# Substitutions in a minibinder against a PilT domain protein

The target is a PilT domain protein from Pseudomonadota.

Target sequence: MKYLLDTHALVWWLMDDPRLSAAARAALTNGDNEVAASAVSAFEIATKHRLGKWPEVGTLCADFVTYVMAERFVLLPVEPSHALLAGQLTGDHKDPFDRLLAAQSKLESLTLVTADKAFNVFDVECLW

Starting binder sequence: MQKERFVKIVVRRALRNDGIDEEDASAILEKAKELLEGAEDDEDYAEVAREILEEIREVAEAQ

The two are predicted to dock like this:
Amino acid sequence: MKYLLDTHALVWWLMDDPRLSAAARAALTNGDNEVAASAVSAFEIATKHRLGKWPEVGTLCADFVTYVMAERFVLLPVEPSHALLAGQLTGDHKDPFDRLLAAQSKLESLTLVTADKAFNVFDVECLW
Amino acid sequence: MQKERFVKIVVRRALRNDGIDEEDASAILEKAKELLEGAEDDEDYAEVAREILEEIREVAEAQ
């Protein structure tokens, strides 16, 4: 089974935050599940930390790769095909981070771990 | 959330995930605690985490 974490799910997992749902936690705890963390999430946390909107991710931003690799998650780069599809997706959700994650979920055939029902407009498979 | 708490959570999960025995895990956690006492900014905390996670990897490979 293959999962893609949205940015908040990734951060909540890394911080052991109770906002992570029981279903998401069970899926991530199961070592047989292959889990991807996207470069999009690195961009999102770095952006929001710089803007002062997410101060608690500062240590994560300082070495994103180290923390993701420690969880044995797959580091998923952004390819031009991901970026093109993200720009092309129809749907009334304009957040560029979310559009990129949705595009990656579709093209890589991943189930997106997210609490955000806004992803439903993109017809991606979600877990929460 | 304090930066120290973040590093401790990540370290404890790595110890559990890699199946590090209790004696080695306790020694690694004590070392992490000592190194974290000297950390001041995000880069310091990241450097401590990097050092400790590398040690966990090395201990896990030796098991």

All structures and binding effects described here are computed, and none has been measured.

## Methionine in place of Gln2, glutamine in place of Lys3

Both positions lie in the binder's first helix, with unknown contacts because the starting design has no reliable placement on the target. This candidate gives roughly equal predicted affinity. It also remains unplaced, and the starting design stays.

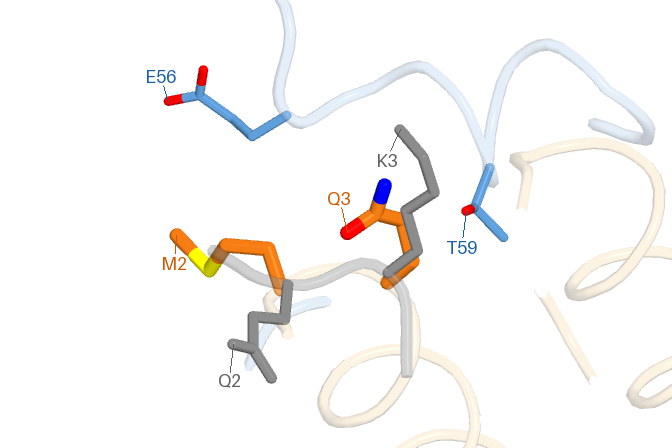
Binder Met2 and Gln3 are shown in orange, the old side chains in gray, and target Glu56 and Thr59 in blue. The close-ups each come from a single predicted structure, whose polar contacts are dashed; the text counts only contacts that most of the models share.

## Asparagine in place of Ala46

Ala46, in the binder's third helix, likewise has no assignable contacts. The asparagine variant is predicted to be a far better binder and becomes the best design so far. Asn46 hydrogen-bonds to the target's Thr59 backbone and Tyr67, and rests against Asp63 and Tyr67. Its amide probably supplies an anchor that a methyl group cannot.

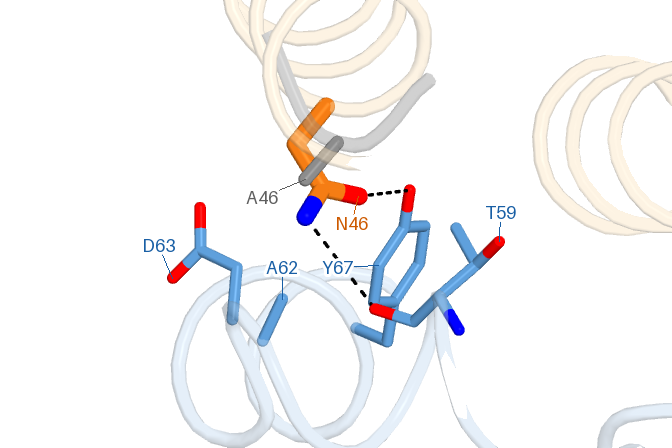
Asparagine replaces Ala46, with target Thr59, Ala62, Asp63 and Tyr67 drawn.

## Proline, glycine, tryptophan and lysine in place of Arg5, Asn17, Tyr45 and Arg50

Binder Arg5 hydrogen-bonds to the target's Met15 backbone, and Arg50 forms a salt bridge with target Asp63. Asn17 grazes target Ala70, Glu71 and Arg72, while Tyr45 grazes target Thr59 and Tyr67. Together, the substitutions are predicted to be highly detrimental to binding. No dependable pose remains, perhaps because proline and glycine destabilize the first helix, though no substitution is isolated.

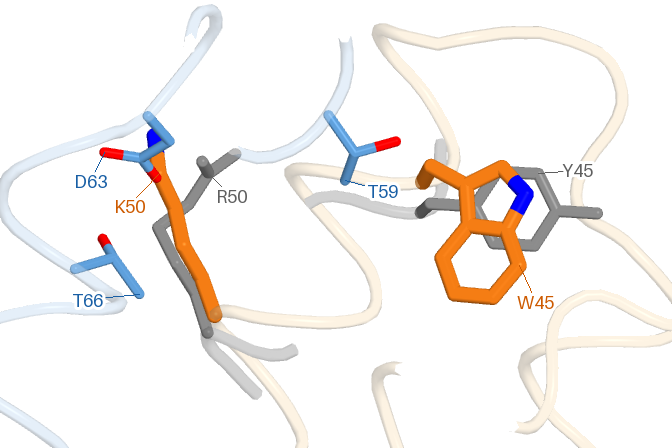
Binder Lys50 and Trp45 are overlaid on the earlier pose with target Thr59, Asp63 and Thr66.

## Leucine in place of Arg13

From the binder's first helix, Arg13 hydrogen-bonds to the backbone of target Trp13 and Leu14, lies against Trp13 and Glu71, and forms a salt bridge with Glu71. With leucine here, predicted binding would be severely compromised. The candidate loses its defined placement, plausibly because leucine can make none of those polar bonds.

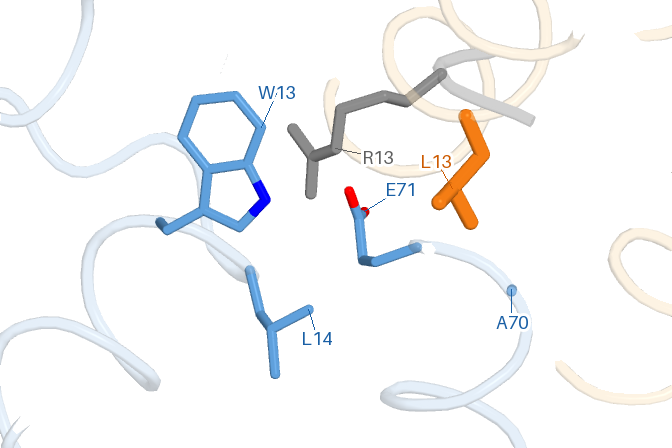
Leucine replaces Arg13, with target Trp13, Leu14, Ala70 and Glu71 drawn.

## Isoleucine in place of Arg13

A β-branched side chain now replaces the same arginine, the binder's link to target Trp13, Leu14 and Glu71. Isoleucine renders the modelled binder far less sticky. The pose is again uncertain, suggesting that lost charge, reach and hydrogen bonding matter more than the replacement's shape.

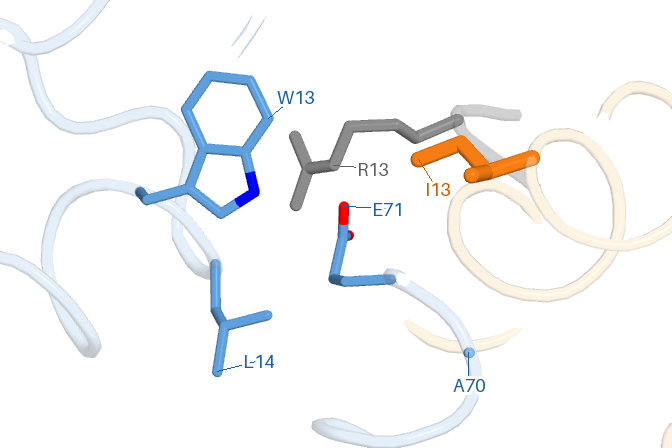
Isoleucine replaces Arg13, with target Trp13, Leu14, Ala70 and Glu71 drawn.

## Tryptophan in place of Asn46

Binder Asn46 bridges the target's Thr59 backbone and Tyr67. This substitution brings a large loss of predicted affinity. No clear binding mode survives; the indole is probably too bulky and cannot reproduce both hydrogen bonds.

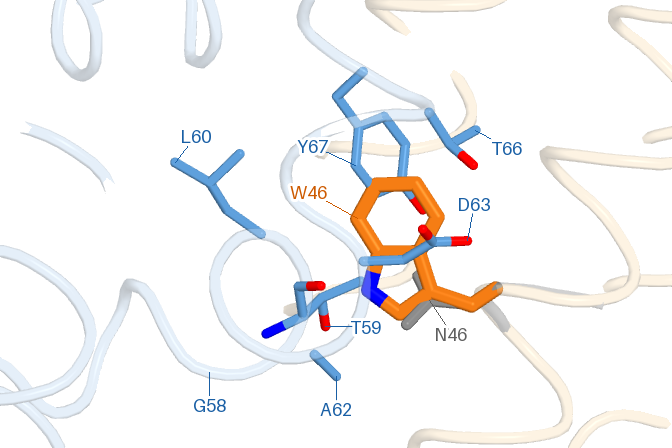
Tryptophan in place of Asn46 is overlaid on the earlier pose, with target residues including Thr59, Asp63 and Tyr67.

## Histidine, tyrosine, valine and lysine in place of Gln2, Phe6, Arg13 and Asn46

Binder Gln2 brushes target Glu56, and Phe6, on the first helix, nestles among target Leu14, Met15, Thr59, Leu60 and Tyr67. Arg13 and Asn46 are the binder's polar anchors. In the predictions, this candidate looks like a much worse binder than the best design so far. It has no settled position, and removing both anchors could suffice to explain that.

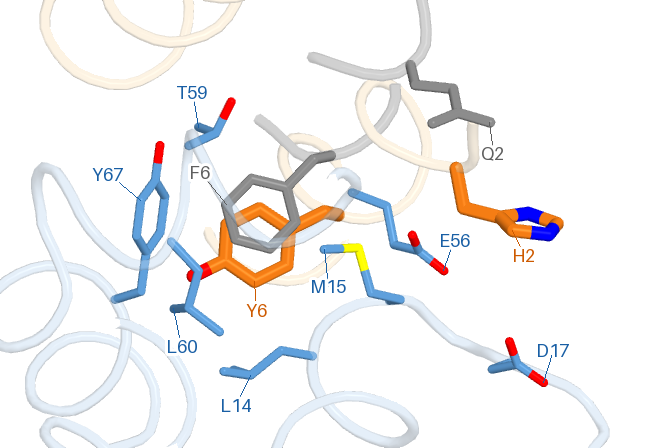
Binder Tyr6 and His2 appear with target residues including Leu14, Met15, Glu56 and Tyr67.

## Tyrosine in place of Phe6

Alone, this substitution adds just a hydroxyl to the binder ring lying against target Leu14, Met15, Thr59, Leu60 and Tyr67. It is predicted to be very harmful to binding. The binder no longer docks convincingly, which suggests that this largely nonpolar pocket lacks room or a partner for the hydroxyl.

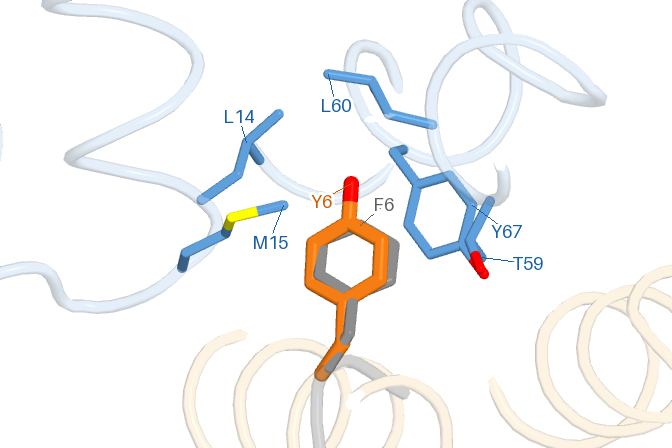
Tyrosine replaces Phe6 among target Leu14, Met15, Thr59, Leu60 and Tyr67.

## Valine, tyrosine, aspartate and leucine in place of Phe6, Val7, Asn17 and Asn46

Binder Phe6 fills the pocket and Asn46 bonds to target Thr59 and Tyr67. Val7 skims target Tyr67, and Asn17 skims target Ala70 through Arg72. If all four were replaced, binding would be expected to suffer greatly. No reliable pose emerges; an underfilled pocket and the missing Asn46 amide are both plausible causes.

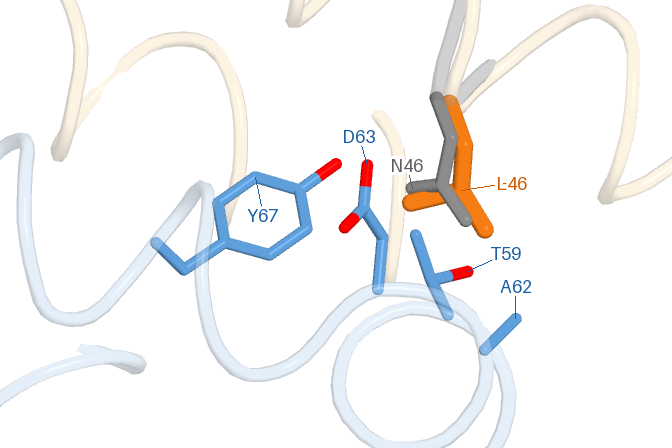
Leucine in place of Asn46 is overlaid on the earlier pose with target Thr59, Ala62, Asp63 and Tyr67.

## Threonine in place of Lys3 and Phe6, alanine in place of Val10, methionine in place of Arg13

Along the binder's first helix, Lys3 just reaches target Thr59, Phe6 occupies the pocket, Val10 leans on target Tyr67, and Arg13 pairs with target Glu71. These substitutions leave the modelled binder much less sticky. Its placement becomes uncertain, probably through a combined loss of nonpolar packing and arginine's bonds.

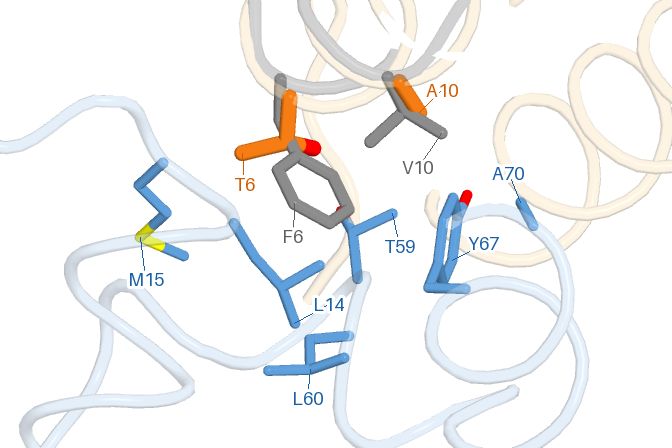
Binder Thr6 and Ala10 are overlaid on the earlier pose, with target residues including Leu14, Leu60, Tyr67 and Ala70.

## Phenylalanine in place of Tyr45

Tyr45, on the binder's third helix, makes only glancing contact with target Thr59 and Tyr67. Removing its hydroxyl gives a gain in predicted affinity, and the substitution is carried forward. Phe45 touches the same residues just as lightly, so the contacts do not explain the gain.

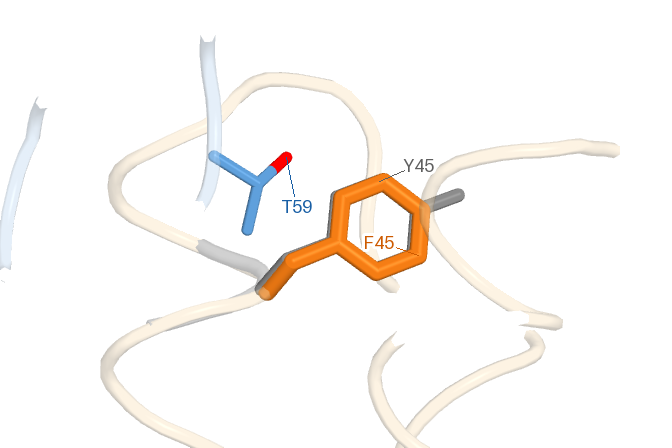
Phenylalanine replaces Tyr45, with target Thr59 drawn.

## Glutamine, leucine, glutamate and histidine in place of Lys3, Asn17, Asp44 and Asn46

Binder Lys3 grazes target Thr59, and Asn17 grazes target Glu71 and Arg72. Asp44 has no lasting contact, while Asn46 bonds to target Thr59 and Tyr67. This candidate is predicted to be a worse binder than the best design so far.

Gln3 now packs against target Thr59, Leu17 against target Glu71, and binder Val7 and Leu53 against target Tyr67. However, His46 meets target Thr59 and Ala62 without hydrogen bonds, and binder Asp42 loses its bonds to Thr59. The added packing apparently cannot replace that polar network.

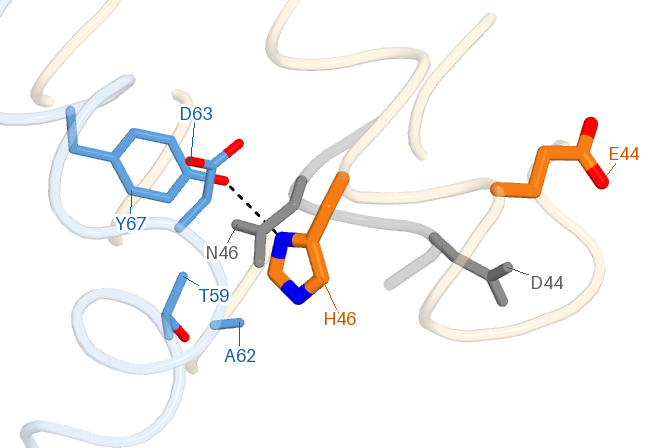
Binder His46 and Glu44 appear with target Thr59, Ala62, Asp63 and Tyr67.

## Tyrosine in place of Phe45, proline in place of Asn46

Both binder residues face target Thr59 and Tyr67, Phe45 loosely and Asn46 through hydrogen bonds. This pair of substitutions is predicted to be strongly detrimental to binding, and the pose becomes undefined. Tyrosine reverses the earlier gain, while proline removes the amide and may distort the third helix.

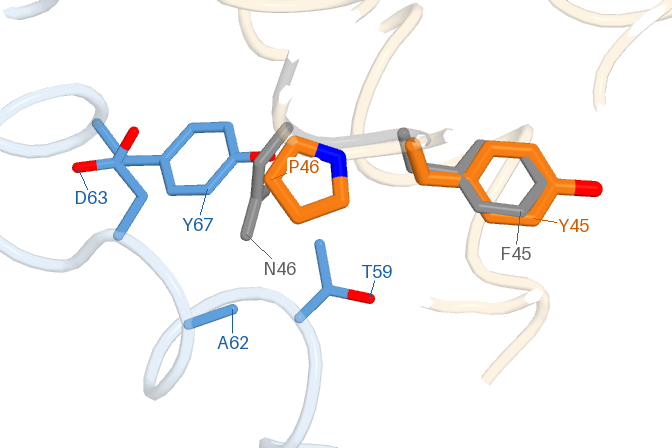
Binder Pro46 and Tyr45 appear with target Thr59, Ala62, Asp63 and Tyr67.

## Serine, proline, leucine and threonine in place of Met1, Gln2, Phe6 and Ile9

The binder's terminal Met1 has no stable contact, Gln2 brushes target Glu56, Phe6 fills the pocket, and Ile9 lies against target Met15 and Asp16. With these substitutions, predicted binding is greatly improved, and all four are kept.

Leu6 touches the same five target residues as phenylalanine. Pro2 packs against target Glu56 and Thr9 against target Leu14 and Asp16, while Ser1 stays free. Binder Lys3, Arg5 and Val7 gain packing, although Arg13 loses its bond to target Leu14. The smaller leucine may let the helix settle closer, but the credit belongs to the group.

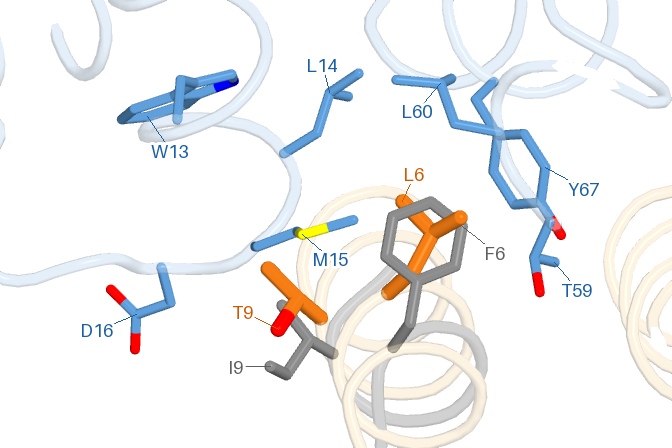
Binder Leu6 and Thr9 appear with target residues including Leu14, Met15, Asp16, Leu60 and Tyr67.

## Isoleucine in place of Leu6

Binder Leu6 contacts target Leu14, Met15, Thr59, Leu60 and Tyr67. Its isomer renders the modelled binder far less sticky. Ile6 reaches only Met15 and Tyr67, and binder Thr9 loses its packing on target Asp16. Binder Arg13 shifts from target Glu71 to a salt bridge with Asp16, near the target's like-charged Arg25. Branching next to the backbone probably fits this pocket poorly.

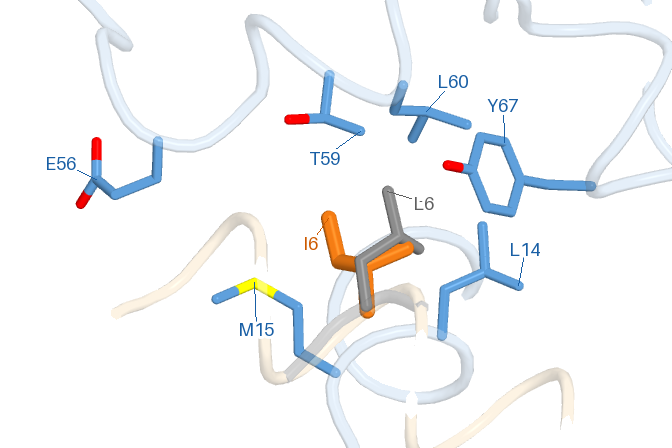
Isoleucine replaces Leu6, with target residues including Leu14, Met15, Leu60 and Tyr67 drawn.

## Lysine in place of Leu6

This candidate puts a long, charged side chain where binder Leu6 meets the same five target residues. The result is a steep drop in predicted affinity. No trustworthy pose remains, likely because burying a charge among nonpolar groups is costly.

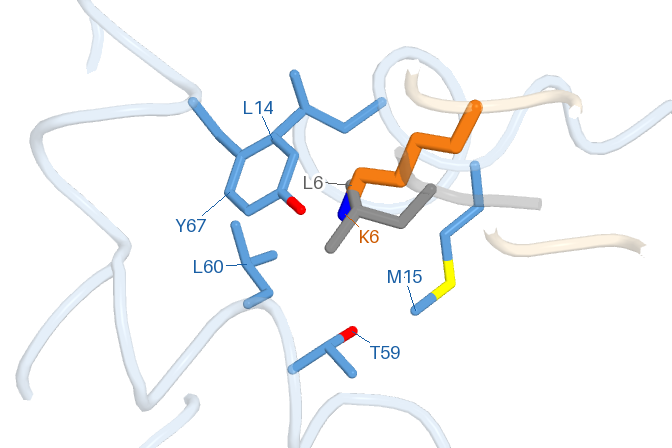
Lysine replaces Leu6 among target Leu14, Met15, Thr59, Leu60 and Tyr67.

## Leucine in place of Lys8, arginine in place of Asn17

In the binder's first helix, Lys8 has no persistent target contact, and the Asn17 backbone now hydrogen-bonds to target Arg72. As modelled, this variant looks like a better binder and becomes the best design so far.

Arg17 hydrogen-bonds to the target's Ala70 backbone, packs along Glu71 and Arg72, and forms a salt bridge with Glu71, despite Arg72's nearby positive charge. Binder Arg13 trades packing on Glu71 for a salt bridge with target Asp16, close to target Arg25. Since Leu8 stays off the target, Arg17 is the likelier contributor, but neither is tested alone.

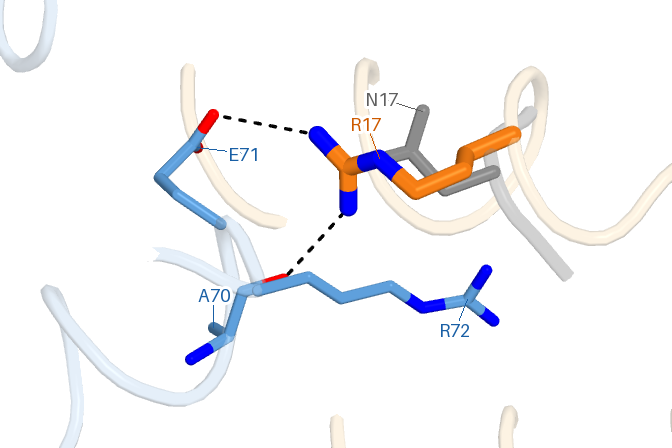
Arginine replaces Asn17, with target Ala70, Glu71 and Arg72 drawn.

## Histidine in place of Asp18

Binder Asp18, also in the first helix, forms a salt bridge with target Arg72. Histidine is predicted to be about neutral for binding, and Asp18 stays. His18 only grazes Arg72, so the salt bridge probably contributes little.

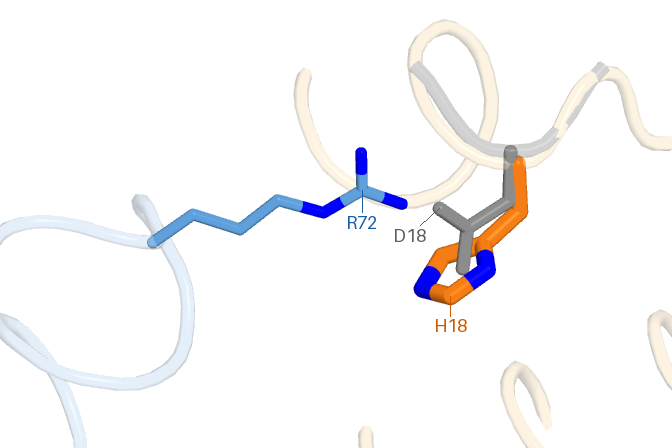
Histidine replaces Asp18, with target Arg72 drawn.

## The substitutions carried forward

The best design overall carries Ser1, Pro2, Leu6, Leu8, Thr9, Arg17, Phe45 and Asn46. It is predicted to bind far better than the start, through a confidently modelled interface.

Final binder sequence: SPKERLVLTVVRRALRRDGIDEEDASAILEKAKELLEGAEDDEDFNEVAREILEEIREVAEAQ

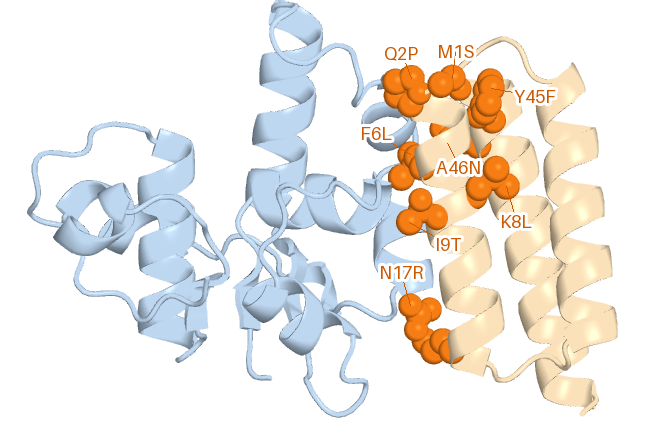
The final complex shows the target in pale blue and the binder in pale orange, with substituted side chains as orange spheres.

## What this target wants from a binder

The predictions favor two binder helices meeting around target Tyr67, supported by binder Val7, Val10 and Ala49, with positions 6, 13 and 46 carrying the interface. Position 6 needs a well-fitting nonpolar side chain for the pocket lined by target Leu14, Met15 and Leu60. Leucine appears in the best design and phenylalanine also fits, whereas tyrosine, isoleucine and lysine are best avoided.

Position 13 favors arginine, which bonds to the target's Trp13 backbone and reaches Asp16 or Glu71, over leucine or isoleucine. Position 46 favors asparagine's compact amide, which holds target Thr59 alongside binder Asp42. Alanine and tryptophan do far worse there, and every combination that removes the amide also loses ground.

At the edges, the predictions favor phenylalanine over tyrosine at binder position 45 and, less certainly, arginine at 17 facing target Glu71. Position 18 tolerates histidine. Proline is accepted at position 2, but within either helix it appears only in candidates predicted to bind far worse.